# Mutating a nanobody against a MazG-like protein

The target is a MazG-like nucleotide pyrophosphohydrolase family protein from Bacillaceae.

Target sequence: MSDKNIVTETQESFYIYIERVARGAMNIAEKIREEQVGEAMNMIADFSEGVMWISQVIELMKNQNYKIDIDPTKLNEFLSEINEGLEREDYVIVADLFEYEIHPFFKQSQGERFIFEG

Starting nanobody, numbered sequentially along the chain: EVQLVESGGGVVQPGGSLRLSCAASGFLLRLYVTYWYRQAAGIERELIAAIYISGRTTYVDSVKGRFTISRDNSENTMYLQMNSLRAEDTGLYYCARGDIGGLNLNDRDADIWGQGTLVTVSS

Modelled complex:
């Protein structure tokens, strides 16, 4: 198995996934505002898995001397803020977070590419 | 090339145990949701267990407490430990690679399948 083939395929999957996360963020906000909280909670769990995936890929690529201008600490901040809003049952704030902070972050990230720095 | 290869199937008596393996090549298993499915004769393929990127696992009710899905990232291999086997567990067992969490539209369809390993629970 070639490490170069895995690296290239993982990076291509990453670019596609960033676009899907941006749409997912808006879909979650819409479900919350439509008062479909059960569906929204399932989608938020999926979003959390997606953030873990993004963070793992960034770290794995860094170990291969690739860097991307996407700040993984911001992703953890989003998860923490989501959890706080859900614990308070403040669904307006959670929807606003997805629409006005999370969605724009990932829209801006769509243009970023891994750059070899070794 | 991307592929999944199952192994470990066989014939076992009721109450026995088997451990299935699913070796992945061409991609990193830890970066995908991965599944075990089974198919009994004349019945549609059934999802029975999933392991998520976080390591969280889910099971269909009929196997909870008897089957354990796990993965070894260093070996790029997923496992299904099957205990307390019953005749109804007989079937062809498939591993499959899921999408990256199905974030948009909650899509969890598998895109890569193994060829299956046969498990027969019989006296």
């Amino acid at each position: 198995m070639s490490d170069k083939n895995i690296v290239t395929e993982t990076q291509e999957s990453f670019y596609i996934y960033i676009e899907r996360v941006a749409r997912g963020a808006m879909n979650i906000a819409e479900k919350i505002r439509e008062e479909q909280v059960g569906e929204a909670m399932n989608m938020i769990a999926d979003f959390s898995e997606g953030v873990m995936w993004i963070s793992q890929v960034i770290e794995l690529m860094k170990n291969q001397n690739y860097k991307i201008d996407i700040d993984p600490t911001k992703l953890n901040e989003f998860l923490s803020e989501i959890n706080e809003g859900l614990e308070r049952e403040d669904y307006v704030i959670v929807a606003d977070l997805f629409e006005y902070e999370i969605h724009p972050f990932f829209k801006q990230s769509q243009g970023e590419r891994f750059i070899f720095e070794g | 090339e991307v592929q999944l290869v199952e192994s470990g199937g066989g014939v076992v008596q009721p109450g026995g145990s088997l451990r299935l393996s699913c070796a992945a090549s061409g991609f990193l298993l830890r970066l995908y949701v991965t599944y075990w499915y089974r198919q009994a004769a004349g019945i549609e393929r059934e999802l029975i267990a999933a392991i998520y990127i976080s390591g969280r696992t889910t099971y269909v009710d009929s196997v909870k407490g008897r089957f354990t899905i796990s993965r070894d990232n260093s070996e790029n291999t997923m496992y299904l430990q099957m205990n307390s086997l019953r005749a109804e567990d007989t079937g062809l067992y498939y591993c499959a690679r899921g999408d990256i969490g199905g974030l948009n539209l909650n899509d969890r369809d598998a895109d890569i399948w193994g060829q299956g390993t046969l498990v027969t629970v019989s006296s």

All structures and changes in binding described here are computed predictions, not measurements.

1. Gain, loss or no change from Y52R+G102F? Result: essentially no predicted change. In the binder's CDR2 loop, R52 keeps the tyrosine's contact with target E49 and adds salt bridges to target D46 and E49. In CDR3, F102 rests against D46, which the glycine only grazed. These added contacts bring no clear net benefit, so the starting design remains the reference, the best design so far and the basis for the next mutant.

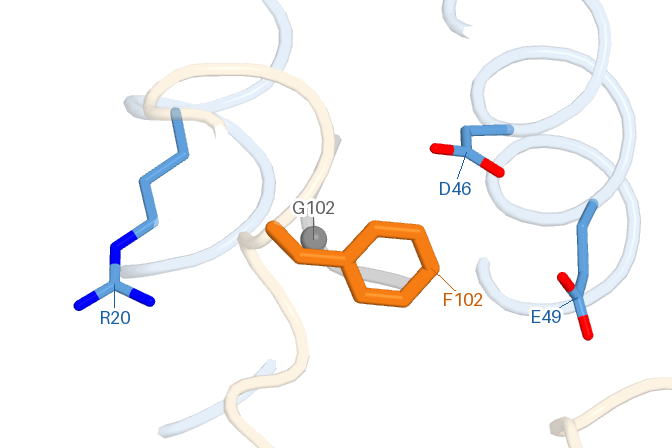
G102F beside target R20, D46 and E49, with the old side chain in gray, the new one in orange and target residues in blue. The close-ups each come from a single predicted structure, whose polar contacts are dashed; the text goes by what most predictions agree on, which may be fewer bonds.

2. Does I53T+D99I compromise binding? Result: no, it is predicted to strengthen it greatly. In CDR3, position 99 trades a salt bridge with target R20 for nonpolar contact with target I16 and Y17. In CDR2, T53 stays against target W53 but loses the backbone hydrogen bond to target E49. Elsewhere, binder Y32 gains a hydrogen bond to target S13, while binder L31 loses some packing. This stretch of target helix may prefer a hydrophobic partner to a charged one, though the mutations' effects cannot be separated. Both carry forward into the new reference.

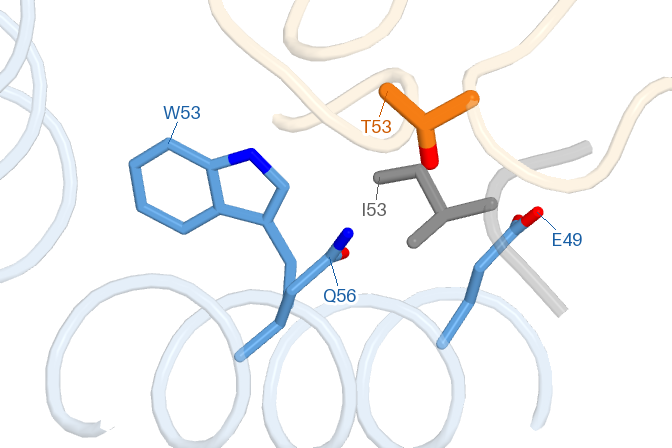
I53T with target E49, W53 and Q56.

3. Does T53R affect how the binder binds the target? Result: it seems to, as predicted binding weakens sharply. Threonine and arginine both lie against target W53, so the contacts do not explain the drop. A long, charged side chain may be harder to accommodate beside that ring than a small one. The reference keeps T53.

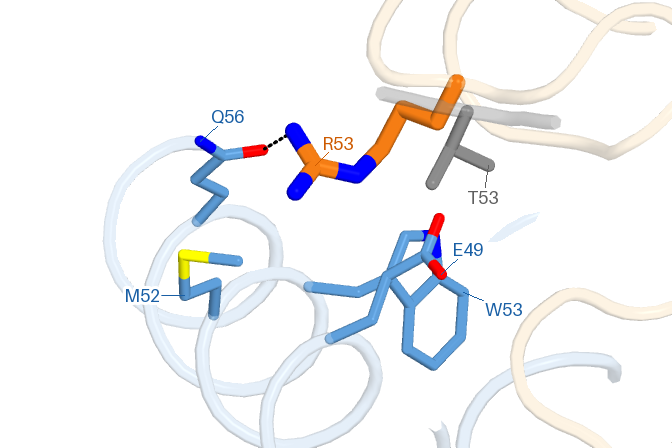
T53R with target E49, M52, W53 and Q56.

4. Would I100W hurt how this binder sticks to the target? Result: yes, it is predicted to hurt a lot. The CDR3 isoleucine nestles against the aromatic rings of target Y17 and W53, whereas tryptophan only skims target Y17 and R20. Its large, rigid ring probably cannot fit where the aliphatic side chain sits. The mutation is dropped.

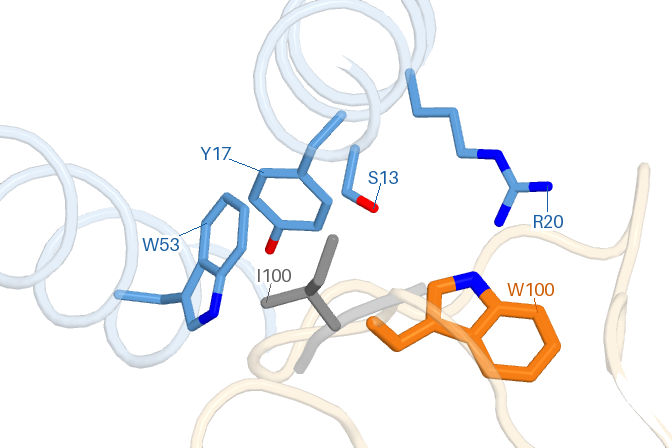
I100W with target S13, Y17, R20 and W53.

5. Gain, loss or no change from V33I+I99N? Result: a predicted loss. Position 33, in CDR1, has no consistent target contact with either side chain. Binder N99 forms a hydrogen bond to target R20 but gives up the isoleucine's packing against target I16 and Y17. That lost nonpolar contact is the likelier cause, although an indirect effect of V33I is possible. The reference stands.

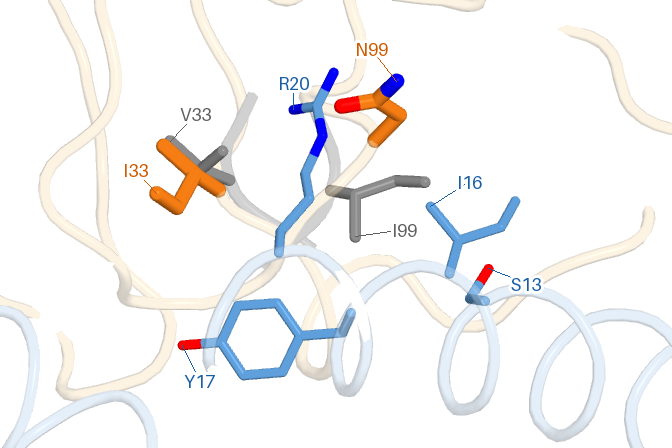
V33I+I99N with target S13, I16, Y17 and R20.

6. Does Y52R+I100L compromise binding? Result: no, modelled binding strengthens. Binder Y52 only brushes target E49 in the reference, while R52 lies along it and forms salt bridges with both D46 and E49, a natural match for this acidic patch. L100 keeps the isoleucine's contacts with target Y17 and W53. Binder N104 also settles against target N27 and M43, and binder R56 loses its salt bridge to E49. Either mutation or both could be responsible, and both join the reference.

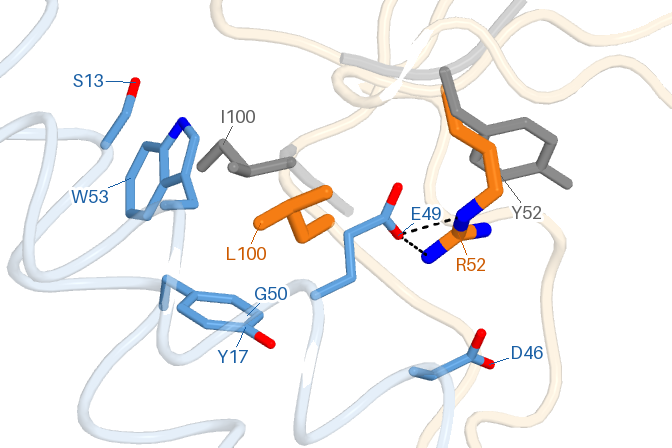
Y52R+I100L with target S13, Y17, D46, E49, G50 and W53.

7. Does I99N+L100I affect binding? Result: it seems to, with weaker binding predicted. N99 touches and hydrogen-bonds to target R20, but no longer covers target S13, I16 and Y17. I100 still meets target Y17 and W53, while binder N104 loses its contacts with target N27 and M43. As in mutant 5, a polar side chain at 99 appears a poor substitute for isoleucine, though again it is not tested alone. Neither mutation is kept.

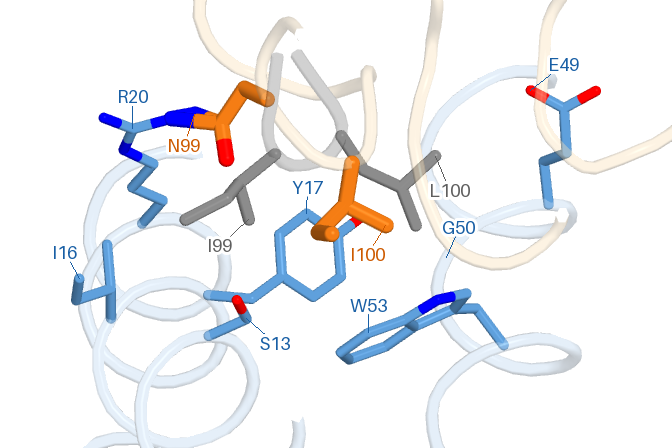
I99N+L100I with target S13, I16, Y17, R20, E49, G50 and W53.

8. Would L31I+I99V hurt how the binder sticks? Result: yes, it is predicted to hurt badly. In CDR1, I31 retains the backbone hydrogen bond to target W53 but leans on target T10 instead of L60. The shorter V99 keeps target S13 while losing I16, Y17 and the backbone hydrogen bond to R20. Both replacements are hydrophobic, which suggests that reach and shape also matter at one or both sites. The reference is unchanged.

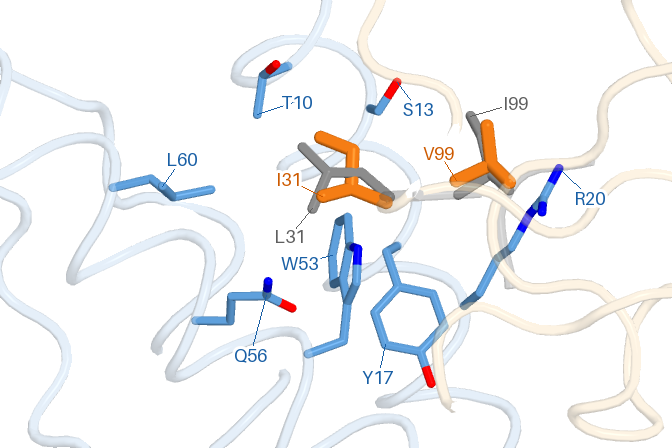
L31I+I99V with target T10, S13, Y17, R20, W53, Q56 and L60.

9. Gain, loss or no change from G26I+T53L? Result: a loss in computed binding. In CDR1, I26 rests on target N5, where glycine lightly touched N5, I6 and E9. L53 meets target W53 as threonine did, and binder N104 loses contact with target N27. The contacts offer no clear cause, though extra bulk at 53 or the loss of a flexible glycine could contribute. Both mutations are discarded.

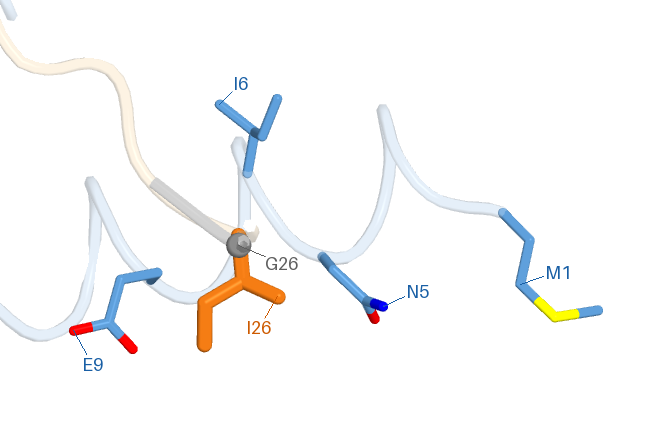
G26I with target M1, N5, I6 and E9.

10. Does L31V+G102V compromise binding? Result: yes, predicted binding is severely compromised. V31 keeps the backbone hydrogen bond to target W53 and sits against that residue, but no longer reaches target L60. V102 contacts target Y17 rather than M43 and D46, which glycine grazed, and binder N104 comes away from target N27 and M43. The loss of L60 echoes mutant 8, although V102 may share the blame. The reference holds.

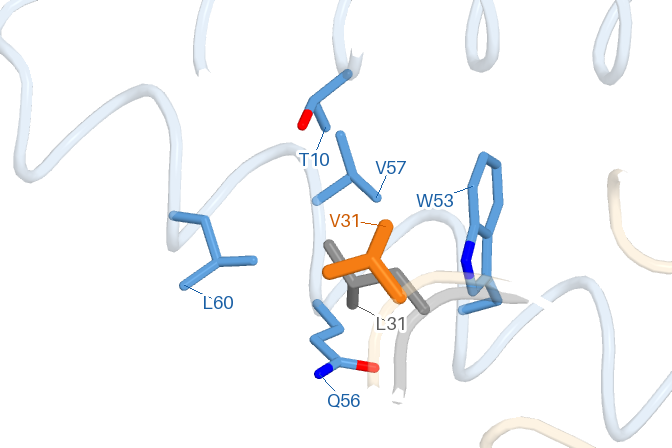
L31V with target T10, W53, Q56, V57 and L60.

11. Does L103I+D109E affect binding? Result: it doesn't appear to, as the prediction is about the same. In CDR3, L103 contacts target V21, G24, D46 and F47 and makes a backbone hydrogen bond to N27, while I103 retains only D46. Binder position 109 loses a faint contact with target R20. The contacts do not explain why this costs so little. With no clear gain, the reference keeps L103 and D109.

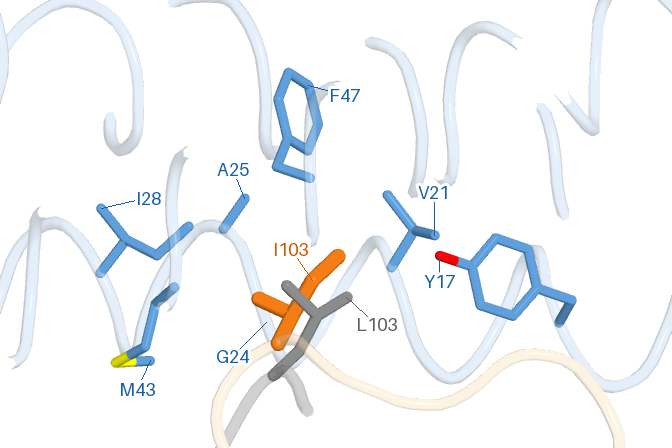
L103I with target Y17, V21, G24, A25, I28, M43 and F47.

12. Would T53I+L100I hurt the binder's hold on the target? Result: yes, it is predicted to hurt. Both mutations restore starting residues. I53 touches target E49 as well as W53, while I100 keeps target Y17 but exchanges W53 for E49. Binder N104 again loses target N27. Threonine and leucine seem to fit better around target W53, though their separate shares are unknown, and both stay in the reference.

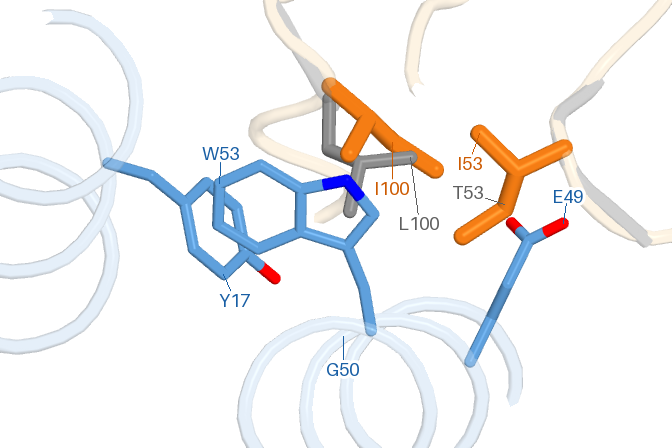
T53I+L100I with target Y17, E49, G50 and W53.

13. Gain, loss or no change from L31Q+R52H? Result: a large predicted loss. Q31 keeps the backbone bond to target W53 but swaps nonpolar contact with target L60 for a hydrogen bond to T10. H52, probably mostly uncharged, hydrogen-bonds to target E49 in place of arginine's salt bridges to D46 and E49. Binder R56 regains its bridge to E49, but the new polar contacts apparently cannot make up for what is lost. Neither mutation carries forward.

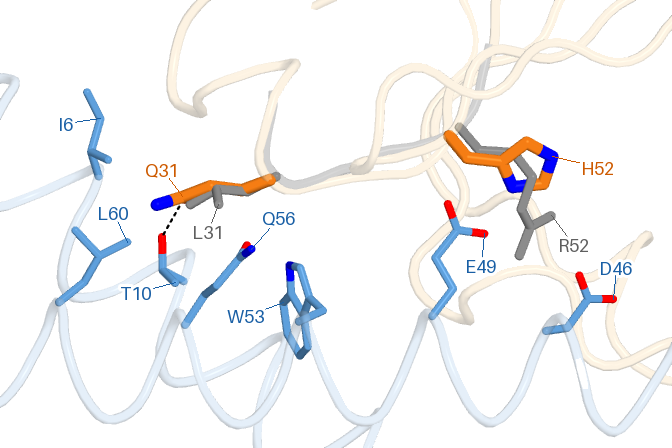
L31Q+R52H with target I6, T10, D46, E49, W53, Q56 and L60.

14. Does G102F compromise binding? Result: no, it is expected to strengthen it. Where glycine hardly reached target M43 and D46, the ring lies against V21, G24, M43, D46 and F47, a largely nonpolar patch suited to phenylalanine. The loop adjusts around it: binder L103 gives up V21 and G24 and gains a backbone hydrogen bond to D46, L100 gains one to target R20, and I99 shifts its packing from target Y17 to R20. In mutant 1, F102 rested only on D46, so its benefit may depend on the mutations acquired since. G102F joins the reference.

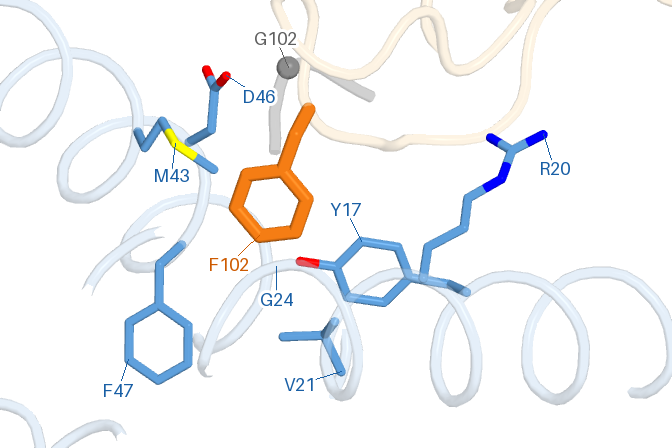
G102F with target Y17, R20, V21, G24, M43, D46 and F47.

15. Does G101I affect binding? Result: it seems to, as modelled binding weakens. Like the CDR3 glycine it replaces, I101 makes only glancing contact with target R20 and D46. Binder I99 regains target Y17 and binder S54 meets target E49, but F102 loses target M43 and D107 loses its packing against R20. A branched side chain may distort the loop while adding little of its own. The reference keeps G101.

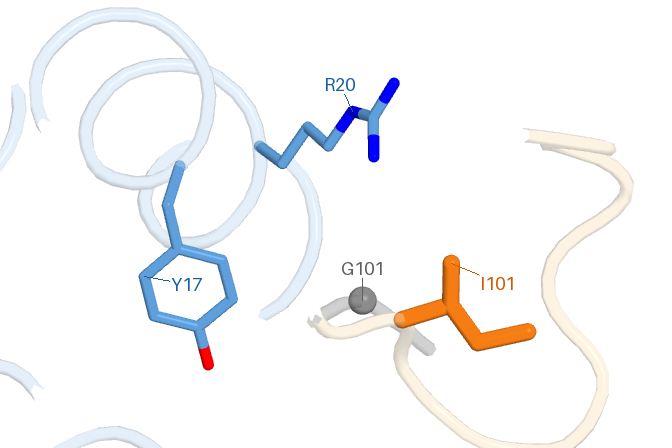
G101I with target Y17 and R20.

The best design overall is mutant 14, which carries Y52R+I53T+D99I+I100L+G102F. It is predicted to bind far better than the starting nanobody, and its interface is modelled with confidence.

Final sequence: EVQLVESGGGVVQPGGSLRLSCAASGFLLRLYVTYWYRQAAGIERELIAAIRTSGRTTYVDSVKGRFTISRDNSENTMYLQMNSLRAEDTGLYYCARGILGFLNLNDRDADIWGQGTLVTVSS

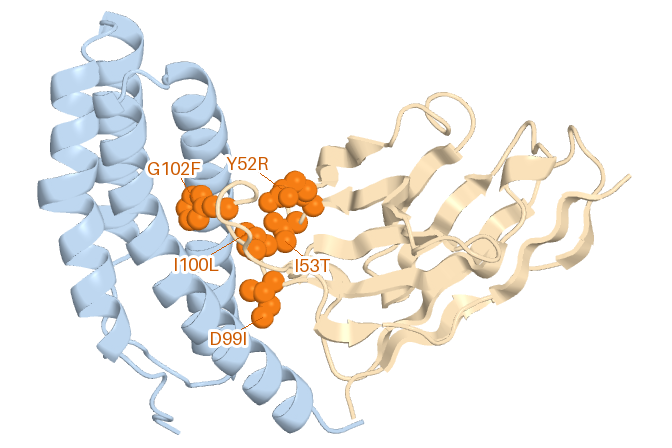
The whole final complex, with the target in pale blue, the binder in pale orange and side chains that differ from the start as orange spheres.

Against this target, the predictions favor a hydrophobic CDR3 shaped to fit the helices: isoleucine at 99 against target S13, I16 and R20, leucine at 100 against target Y17 and W53, and phenylalanine at 102 on the patch around target V21, M43 and F47. In CDR2, they favor a positive arginine at 52 facing target D46 and E49, and a small threonine at 53 beside target W53. In CDR1, they favor keeping leucine at 31, which reaches target L60. The evidence for 31, 52 and 99 comes only from paired mutations.

The clearest things to avoid, each predicted to weaken binding on its own, are arginine at binder position 53, tryptophan at 100 and isoleucine in place of G101. Less directly, the predictions also argue against replacing the binder's L31, putting histidine at 52, or making 99 shorter or polar.